Editing a nanobody against a Bradyrhizobium DUF982 protein

The target is a DUF982 domain-containing protein from Bradyrhizobium.

Target sequence: MMTKRFAIRSDEPITVDTLERCLDCLAILMDQSPQGGEVYLAIFERLESELATAKAKEDMMERARVRAARFMQEHSIKK

Starting nanobody binder, numbered sequentially along the chain: QVQLVESGGGLVQPGGSLRLSCAASGSDDDTFLVGWYRQAPGEQRESVASMFLFGYTAYADSVKGRFTISRDNAKNTVALQMNSLKPEDTAVYYCHAFVRRGGRFESYWGQGTQVTVSS

The two are predicted to dock like this:
């Protein structure tokens, strides 16, 4: 089935992977812009902030998972 | 391939309004940005308004507060509402899409629509 869609997907999931792809895209667009891409700086800064937040959240969730697994193993808790 | 077709240009008096529309055709799974550029005679093409993933928008300083980019999901179009038009807004306006295809980024452009702001 051929879908003819205007191409912005504002509902795409916000993840580390998506944000990194978006930053790559915007960096390339800025580099190709004849006037240096300054119009896009506010978006670029916002995406960098969102990426840092997403990475910090992932790291925190992983640390919590490791602590839970260690506690369960050390106290012989079975699921 | 993405094909873009603009409409809505014309002649308007200073202080007037116009609404530009851009219809897209073709299959495109990885479009990151759609927007509007303009070019006046003897000048470089400049970004006017853009809509990026997650709904972020960007505007040239010269049009902030006067122009609004929006998307019409039902019609699969992107629009530029232009209010409080000034003679310096006179230009050919181009629809632009920035897409990812097979690991490369490509720009697609419409043919342009003339906007003239004059008495």
């Amino acid at each position: 089935m051929m879908t003819k869609r205007f191409a912005i997907r504002s509902d795409e999931p916000i993840t580390v992977d998506t944000l990194e792809r978006c930053l790559d895209c915007l960096a390339i667009l800025m580099d190709q812009s004849p006037q240096g891409g300054e119009v896009y700086l506010a978006i670029f800064e916002r995406l960098e902030s969102e990426l840092a937040t997403a990475k910090a959240k992932e790291d925190m969730m992983e640390r919590a998972r490791v602590r839970a697994a260690r506690f369960m193993q050390e106290h012989s808790i079975k699921k | 391939q993405v094909q873009l077709v603009e409409s809505g240009g014309g002649l308007v008096q200073p202080g007037g309004s116009l609404r530009l529309s851009c219809a897209a055709s073709g299959s495109d799974d990885d479009t990151f940005l759609v927007g509007w550029y303009r070019q006046a005679p003897g000048e470089q093409r400049e970004s006017v308004a853009s809509m990026f993933l997650f709904g972020y928008t960007a505007y040239a300083d010269s049009v902030k507060g006067r122009f609004t980019i929006s998307r019409d999901n039902a019609k699969n179009t992107v629009a530029l509402q232009m209010n409080s038009l000034k003679p310096e807004d006179t230009a050919v306006y181009y629809c632009h899409a920035f897409v990812r295809r097979g690991g490369r980024f490509e720009s697609y452009w419409g043919q342009g629509t003339q906007v003239t702001v004059s008495s």

All structures and binding effects here are computed, not measured, and may be mistaken.

Mutant 1. Problem: The template, meaning the best design so far, is the starting binder. Its S27, in CDR1, has no steady contact with the target. How would S27R change the binder's engagement with the target? Solution: Predicted engagement stays about the same, and the template stands. The arginine also finds no lasting partner, so its length and positive charge appear to go unused.

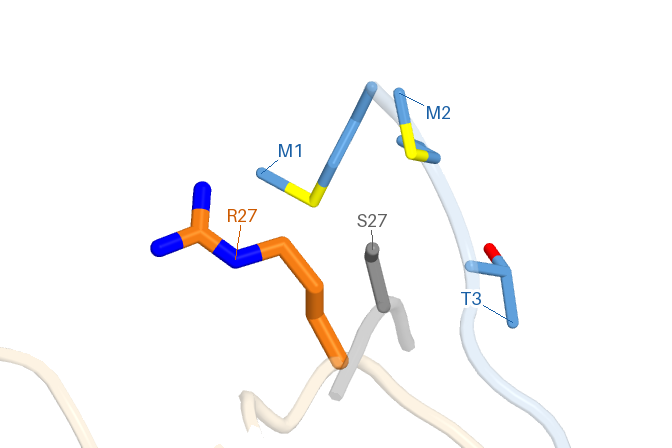
S27R is shown near target M1, M2 and T3, with the old side chain gray, the new one orange and target residues blue. Throughout, dashed lines are the polar contacts of just the one model drawn; the description keeps to bonds found in a majority of the models.

Mutant 2. Problem: Binder F105, in CDR3, rests against the target's helical C25 and I28. Does F105Y weaken the interaction? Solution: No, the modelled interaction is essentially unaffected, and the edit is not kept. Tyrosine covers the same residues, suggesting that the ring does the work and the hydroxyl adds little.

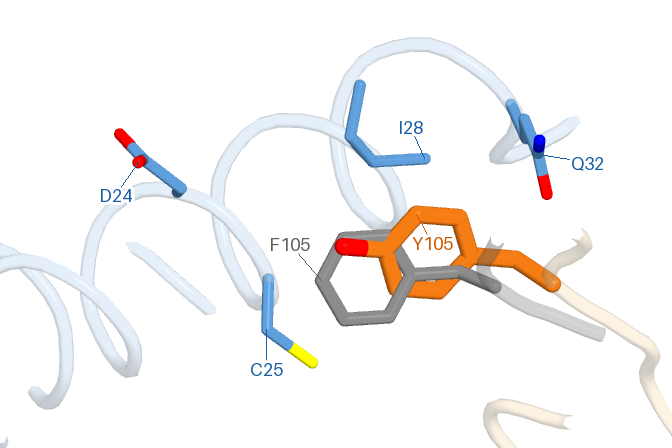
F105Y is shown with target D24, C25, I28 and Q32.

Mutant 3. Problem: Binder S27 still lacks a steady partner on the target. May I ask whether S27H is bad news for binding? Solution: It is predicted to be neither good nor bad, so serine stays. Histidine only grazes target K4, probably too lightly to matter.

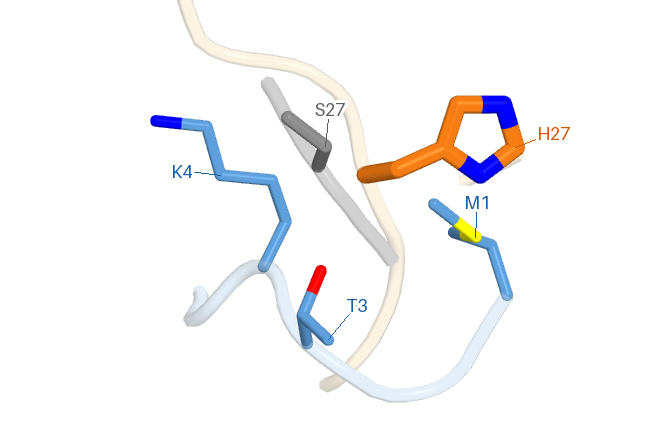
S27H is shown with target M1, T3 and K4.

Mutant 4. Problem: Binder D30, also in CDR1, makes no lasting target contact. How would D30S change engagement? Solution: It leaves computed engagement about level, and the template is unchanged. Serine makes no steady contact either, so the negative charge here seems neither to help nor to hinder.

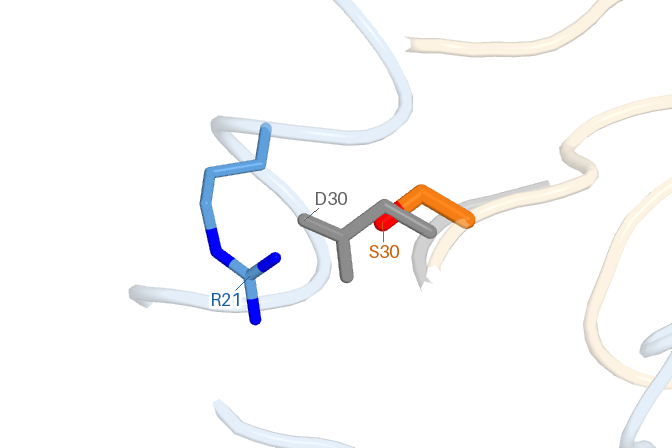
D30S is shown near target R21.

Mutant 5. Problem: Binder V34, in CDR1, packs against F6 and I8 in the target's N-terminal loop. Does V34M weaken the interaction? Solution: No, the predicted interaction is much the same, and valine stays. Methionine keeps both partners, presumably because it is also hydrophobic and can flex to fit. Elsewhere, binder V2 meets target F6, and binder R71 and N76 gain hydrogen bonds to target S10 and the A7 backbone, with no clear net benefit.

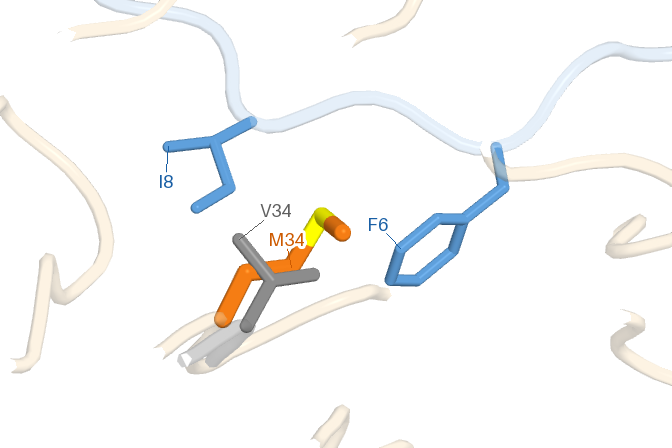
V34M is shown with target F6 and I8.

Mutant 6. Problem: Binder G55, in CDR2, has no steady target contact, while F98, in CDR3, lies against target C25, I28 and L29. Is G55F+F98I bad news for binding? Solution: Yes, it is bad news for predicted binding, and both edits are dropped. The mutant has no reliable modelled placement on the target. Losing glycine may strain CDR2, or isoleucine may cover the helix less well than a ring, but the effects cannot be separated.

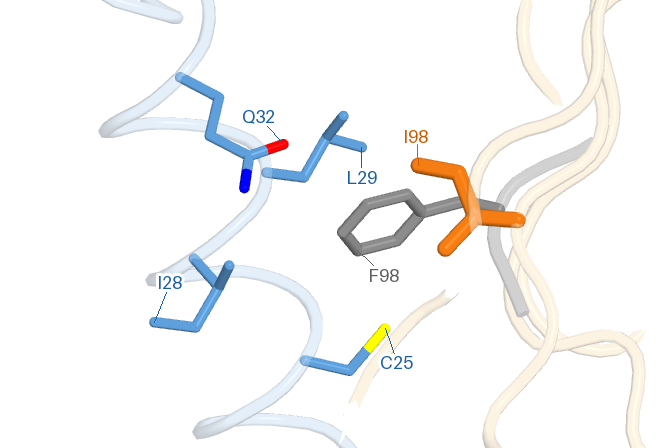
F98I is laid onto the template's pose, with target C25, I28, L29 and Q32.

Mutant 7. Problem: Binder V34 touches target F6 and I8, and binder Y56, in CDR2, lies along the target's helical I43, R46 and L47. How would V34I+Y56Q change engagement? Solution: It weakens predicted engagement, so the template stands. The binding arrangement becomes too uncertain to read contacts from. Losing the broad tyrosine ring is a plausible cause, though isoleucine's extra branched bulk could also be responsible.

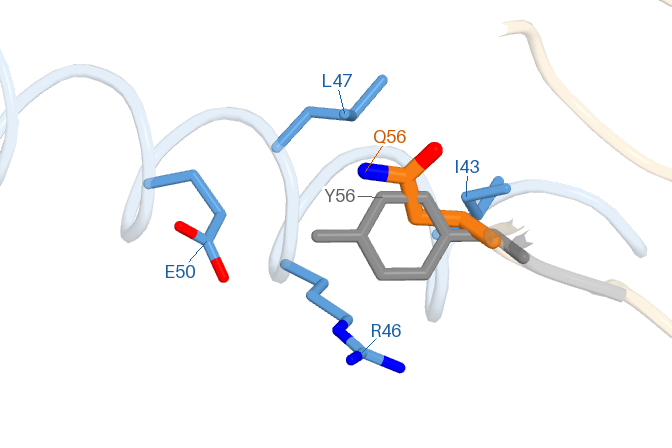
Y56Q is shown with target I43, R46, L47 and E50.

Mutant 8. Problem: Binder S50, in CDR2, just brushes target Y40. Does S50F weaken the interaction? Solution: Yes, it weakens the modelled interaction and is set aside. No dependable pose emerges. A ring beside Y40 might seem attractive, but the space occupied by serine may be too small for it.

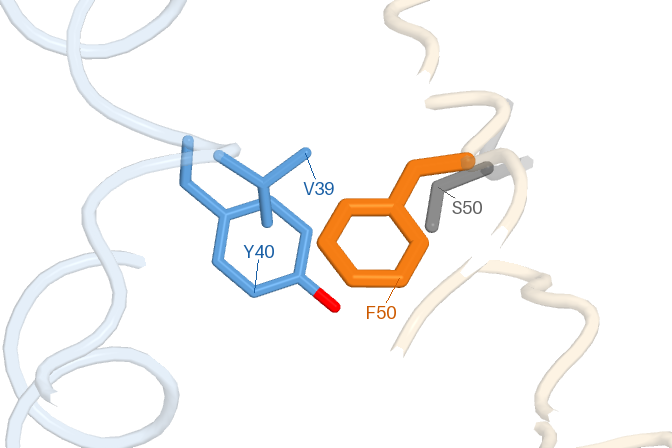
S50F is laid onto the template's pose, with target V39 and Y40.

Mutant 9. Problem: Binder S27 remains without a steady target contact. Would you say S27Q is bad news for binding? Solution: No, the prediction is neither good nor bad, and the template is retained. Glutamine can donate and accept hydrogen bonds, but it settles on no partner here.

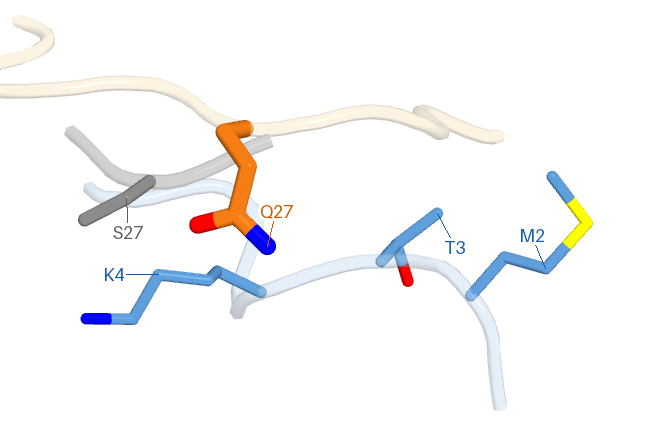
S27Q is shown with target M2, T3 and K4.

Mutant 10. Problem: Binder L33, in CDR1, sits against target L29 and Y40. How would L33I change engagement? Solution: Predicted engagement hardly moves, so leucine stays. Isoleucine keeps target L29 and trades Y40 for C25 and L26. Binder S47 and F52 pick up target Y40, and binder F54 reaches target L19. Meanwhile, binder F52 loses target C22 and L47, and binder A58 loses target I43. The gains and losses appear to cancel.

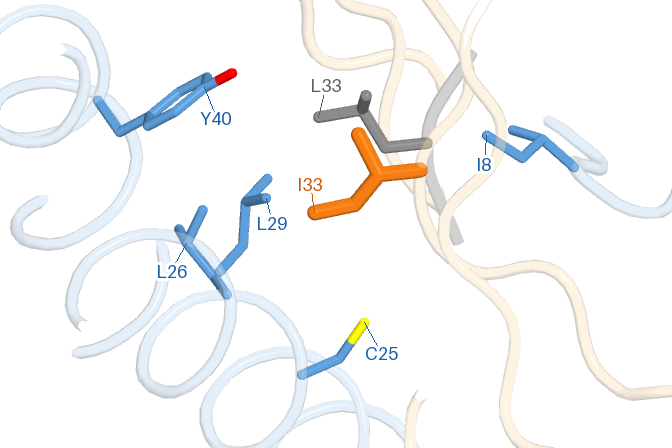
L33I is shown with target I8, C25, L26, L29 and Y40.

Mutant 11. Problem: Binder G26, in CDR1, lightly touches target T3 and K4. Does G26N weaken the interaction? Solution: No, the computed interaction is essentially unaffected, and glycine is retained. Asparagine skims target K4 and R5, and binder R71 gains a hydrogen bond to target S10. Position 26 seems too loosely engaged for the swap to count.

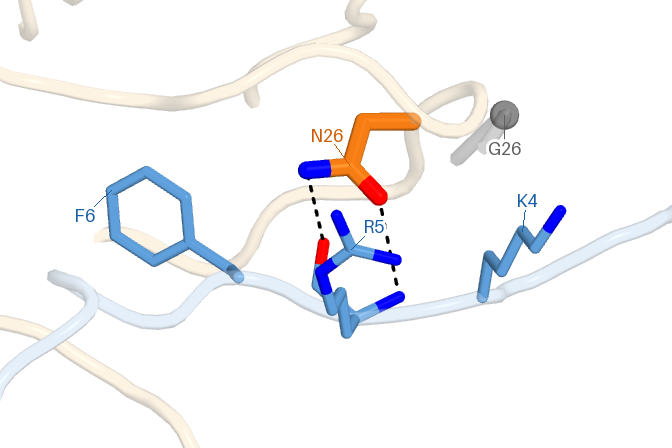
G26N is shown with target K4, R5 and F6.

Mutant 12. Problem: Binder S107, in CDR3, has no steady target partner. May I ask whether S107H is bad news for binding? Solution: No, it is good news for predicted binding, and this mutant becomes the template. Histidine forms a hydrogen bond with target Q32, apparently spanning a gap too wide for serine. That seems to outweigh binder F98 losing contact with target C25.

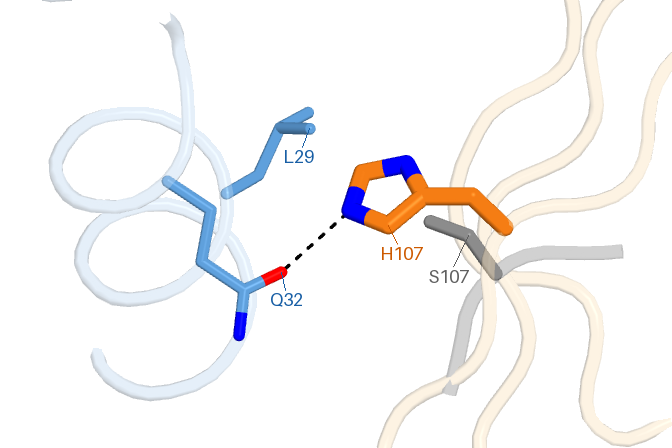
S107H is shown with target L29 and Q32.

Mutant 13. Problem: In the new template, binder F98 packs against target I28 and L29. How would F98R change engagement? Solution: It greatly weakens predicted engagement and is discarded. The mutant cannot be placed on the target with confidence. Trading an aromatic ring for a charge probably suits this nonpolar patch poorly. A need for the ring would also fit mutant 6, although that mutant carries a second edit.

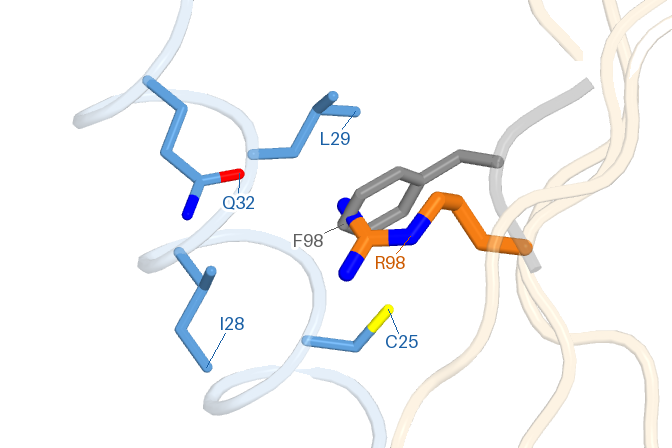
F98R is shown with target C25, I28, L29 and Q32.

Mutant 14. Problem: Binder S27 now grazes target R5. Does S27E weaken the interaction? Solution: No, the modelled interaction tightens, and S27E joins S107H in the template. E27 makes a backbone hydrogen bond to target K4. That lysine also gains packing from binder V2, a backbone-to-backbone hydrogen bond with binder G26 and a salt bridge with binder D28. Negative charge may draw CDR1 toward the target's basic N-terminal stretch. This would fit the lack of gain from arginine, histidine and glutamine, though those are tested on the earlier template.

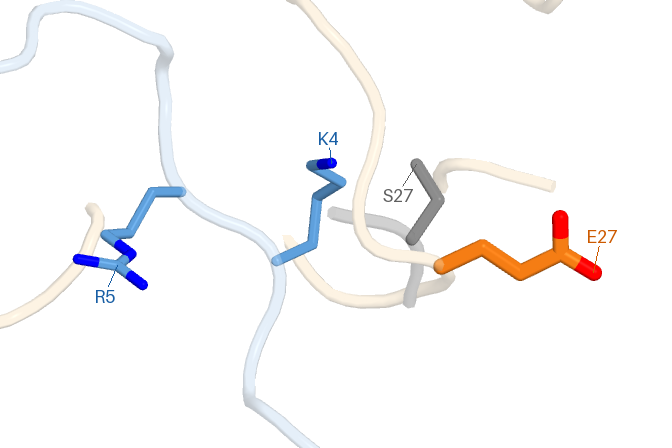
S27E is shown with target K4 and R5.

Mutant 15. Problem: Binder F52, in CDR2, contacts the target's helical C22, L26, I43 and L47. Is F52H bad news for binding? Solution: No, the prediction is good news, and F52H enters the template. Histidine keeps all those partners except L26. Binder S50, F54 and R71 gain packing on target Y40, L19 and R9, respectively. Binder V2 and D28 lose their links to target K4, and binder T31 leaves target A7. The smaller ring may let CDR2 settle better, but the contacts do not clearly explain the gain.

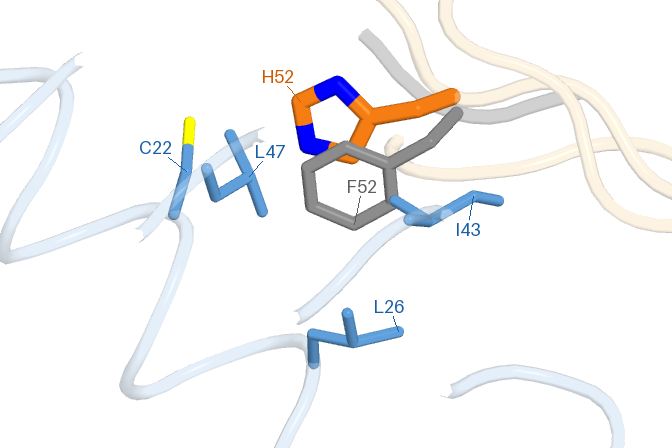
F52H is shown with target C22, L26, I43 and L47.

Mutant 16. Problem: Binder A58, in CDR2, rests on target I43. How would A58I change engagement? Solution: It sharply weakens computed engagement, so alanine stays. No trustworthy binding arrangement is found. Although isoleucine matches the hydrophobic surface, there is probably little room here for more than a methyl group.

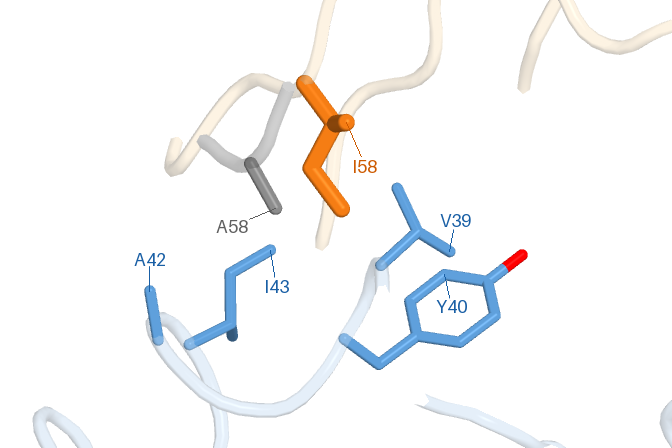
A58I is shown with target V39, Y40, A42 and I43.

Mutant 17. Problem: Binder V34 still sits against target F6 and I8. Does V34N weaken the interaction? Solution: Yes, it weakens the predicted interaction and is not kept. Asparagine holds target F6 but loses I8. Binder L53 picks up I8, while binder R71 and N73 lose target R9. Since methionine is tolerated here, the likely trouble is a polar amide among nonpolar side chains.

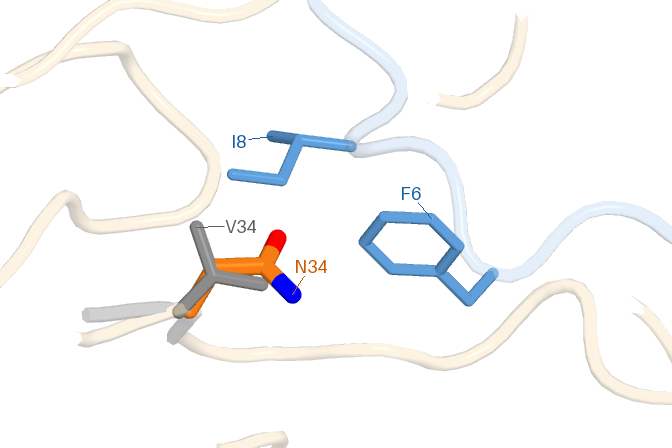
V34N is shown with target F6 and I8.

Mutant 18. Problem: Binder A58 remains against target I43. I would like to ask whether A58Y is bad news for binding. Solution: Yes, it is very bad news for predicted binding, and the template stands. Tyrosine touches target V39 as well as I43. Binder S47 and N76 gain hydrogen bonds involving backbone atoms with target Q35 and K4, and binder V78 meets target F6, but binder S50 loses target Y40. The added contacts do not explain the decline. As with isoleucine, bulk may disturb a close fit.

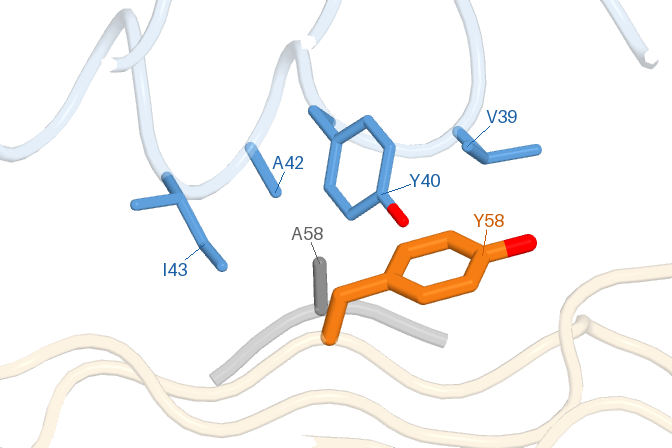
A58Y is shown with target V39, Y40, A42 and I43.

Mutant 19. Problem: Binder F32, in CDR1, touches target C25, and binder L53, in CDR2, touches target S10. How would F32R+L53V change engagement? Solution: It strengthens predicted engagement, and both edits enter the template. R32 forms a salt bridge with target E12, V53 keeps target S10, and binder R100 now packs against target C25. The charge pair is a plausible source of the gain, but neither edit is tested alone.

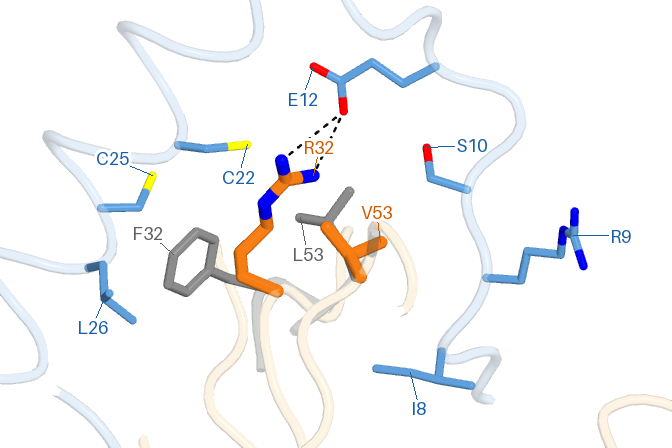
F32R+L53V is shown with target I8, R9, S10, E12, C22, C25 and L26.

The best design overall is mutant 19, carrying S27E+F32R+F52H+L53V+S107H. It is predicted to bind far better than the starting binder, and its interface is modelled with confidence.

Final sequence: QVQLVESGGGLVQPGGSLRLSCAASGEDDDTRLVGWYRQAPGEQRESVASMHVFGYTAYADSVKGRFTISRDNAKNTVALQMNSLKPEDTAVYYCHAFVRRGGRFEHYWGQGTQVTVSS

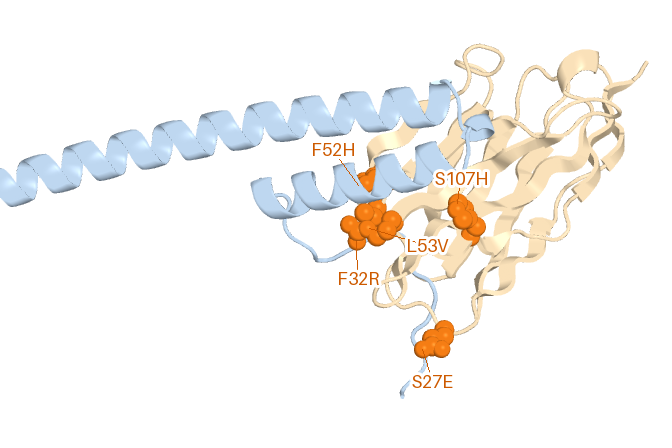
The whole final complex is shown with the target pale blue, the binder pale orange and the side chains that differ from the start as orange spheres.

Against this target, the predictions favor a closely fitted, largely hydrophobic interface with a few polar partners. Target F6 and I8 suit a nonpolar side chain at binder position 34, either valine or methionine, supported by binder A24 and M51 and by framework R71 and N76. Target C25, I28 and L29 suit phenylalanine at binder position 98, phenylalanine or tyrosine at 105, and leucine or isoleucine at 33. Target C22, I43 and L47 take a ring at binder position 52, with histidine favored over phenylalanine. Binder F54 and Y56 extend this surface, and binder Y37 hydrogen-bonds to target Y40, though none of these is tested alone.

Among polar residues, the predictions favor histidine at binder position 107 for target Q32 and glutamate at 27, although the latter's bond to target K4 is not evident in the final model. Arginine at binder position 32, opposite target E12, is favored together with valine at 53. Binder positions 50 and 58 appear to need small side chains. The changes to avoid are bulk at those positions, a polar amide at 34 and a positive charge at 98, along with the pairs G55F+F98I and V34I+Y56Q.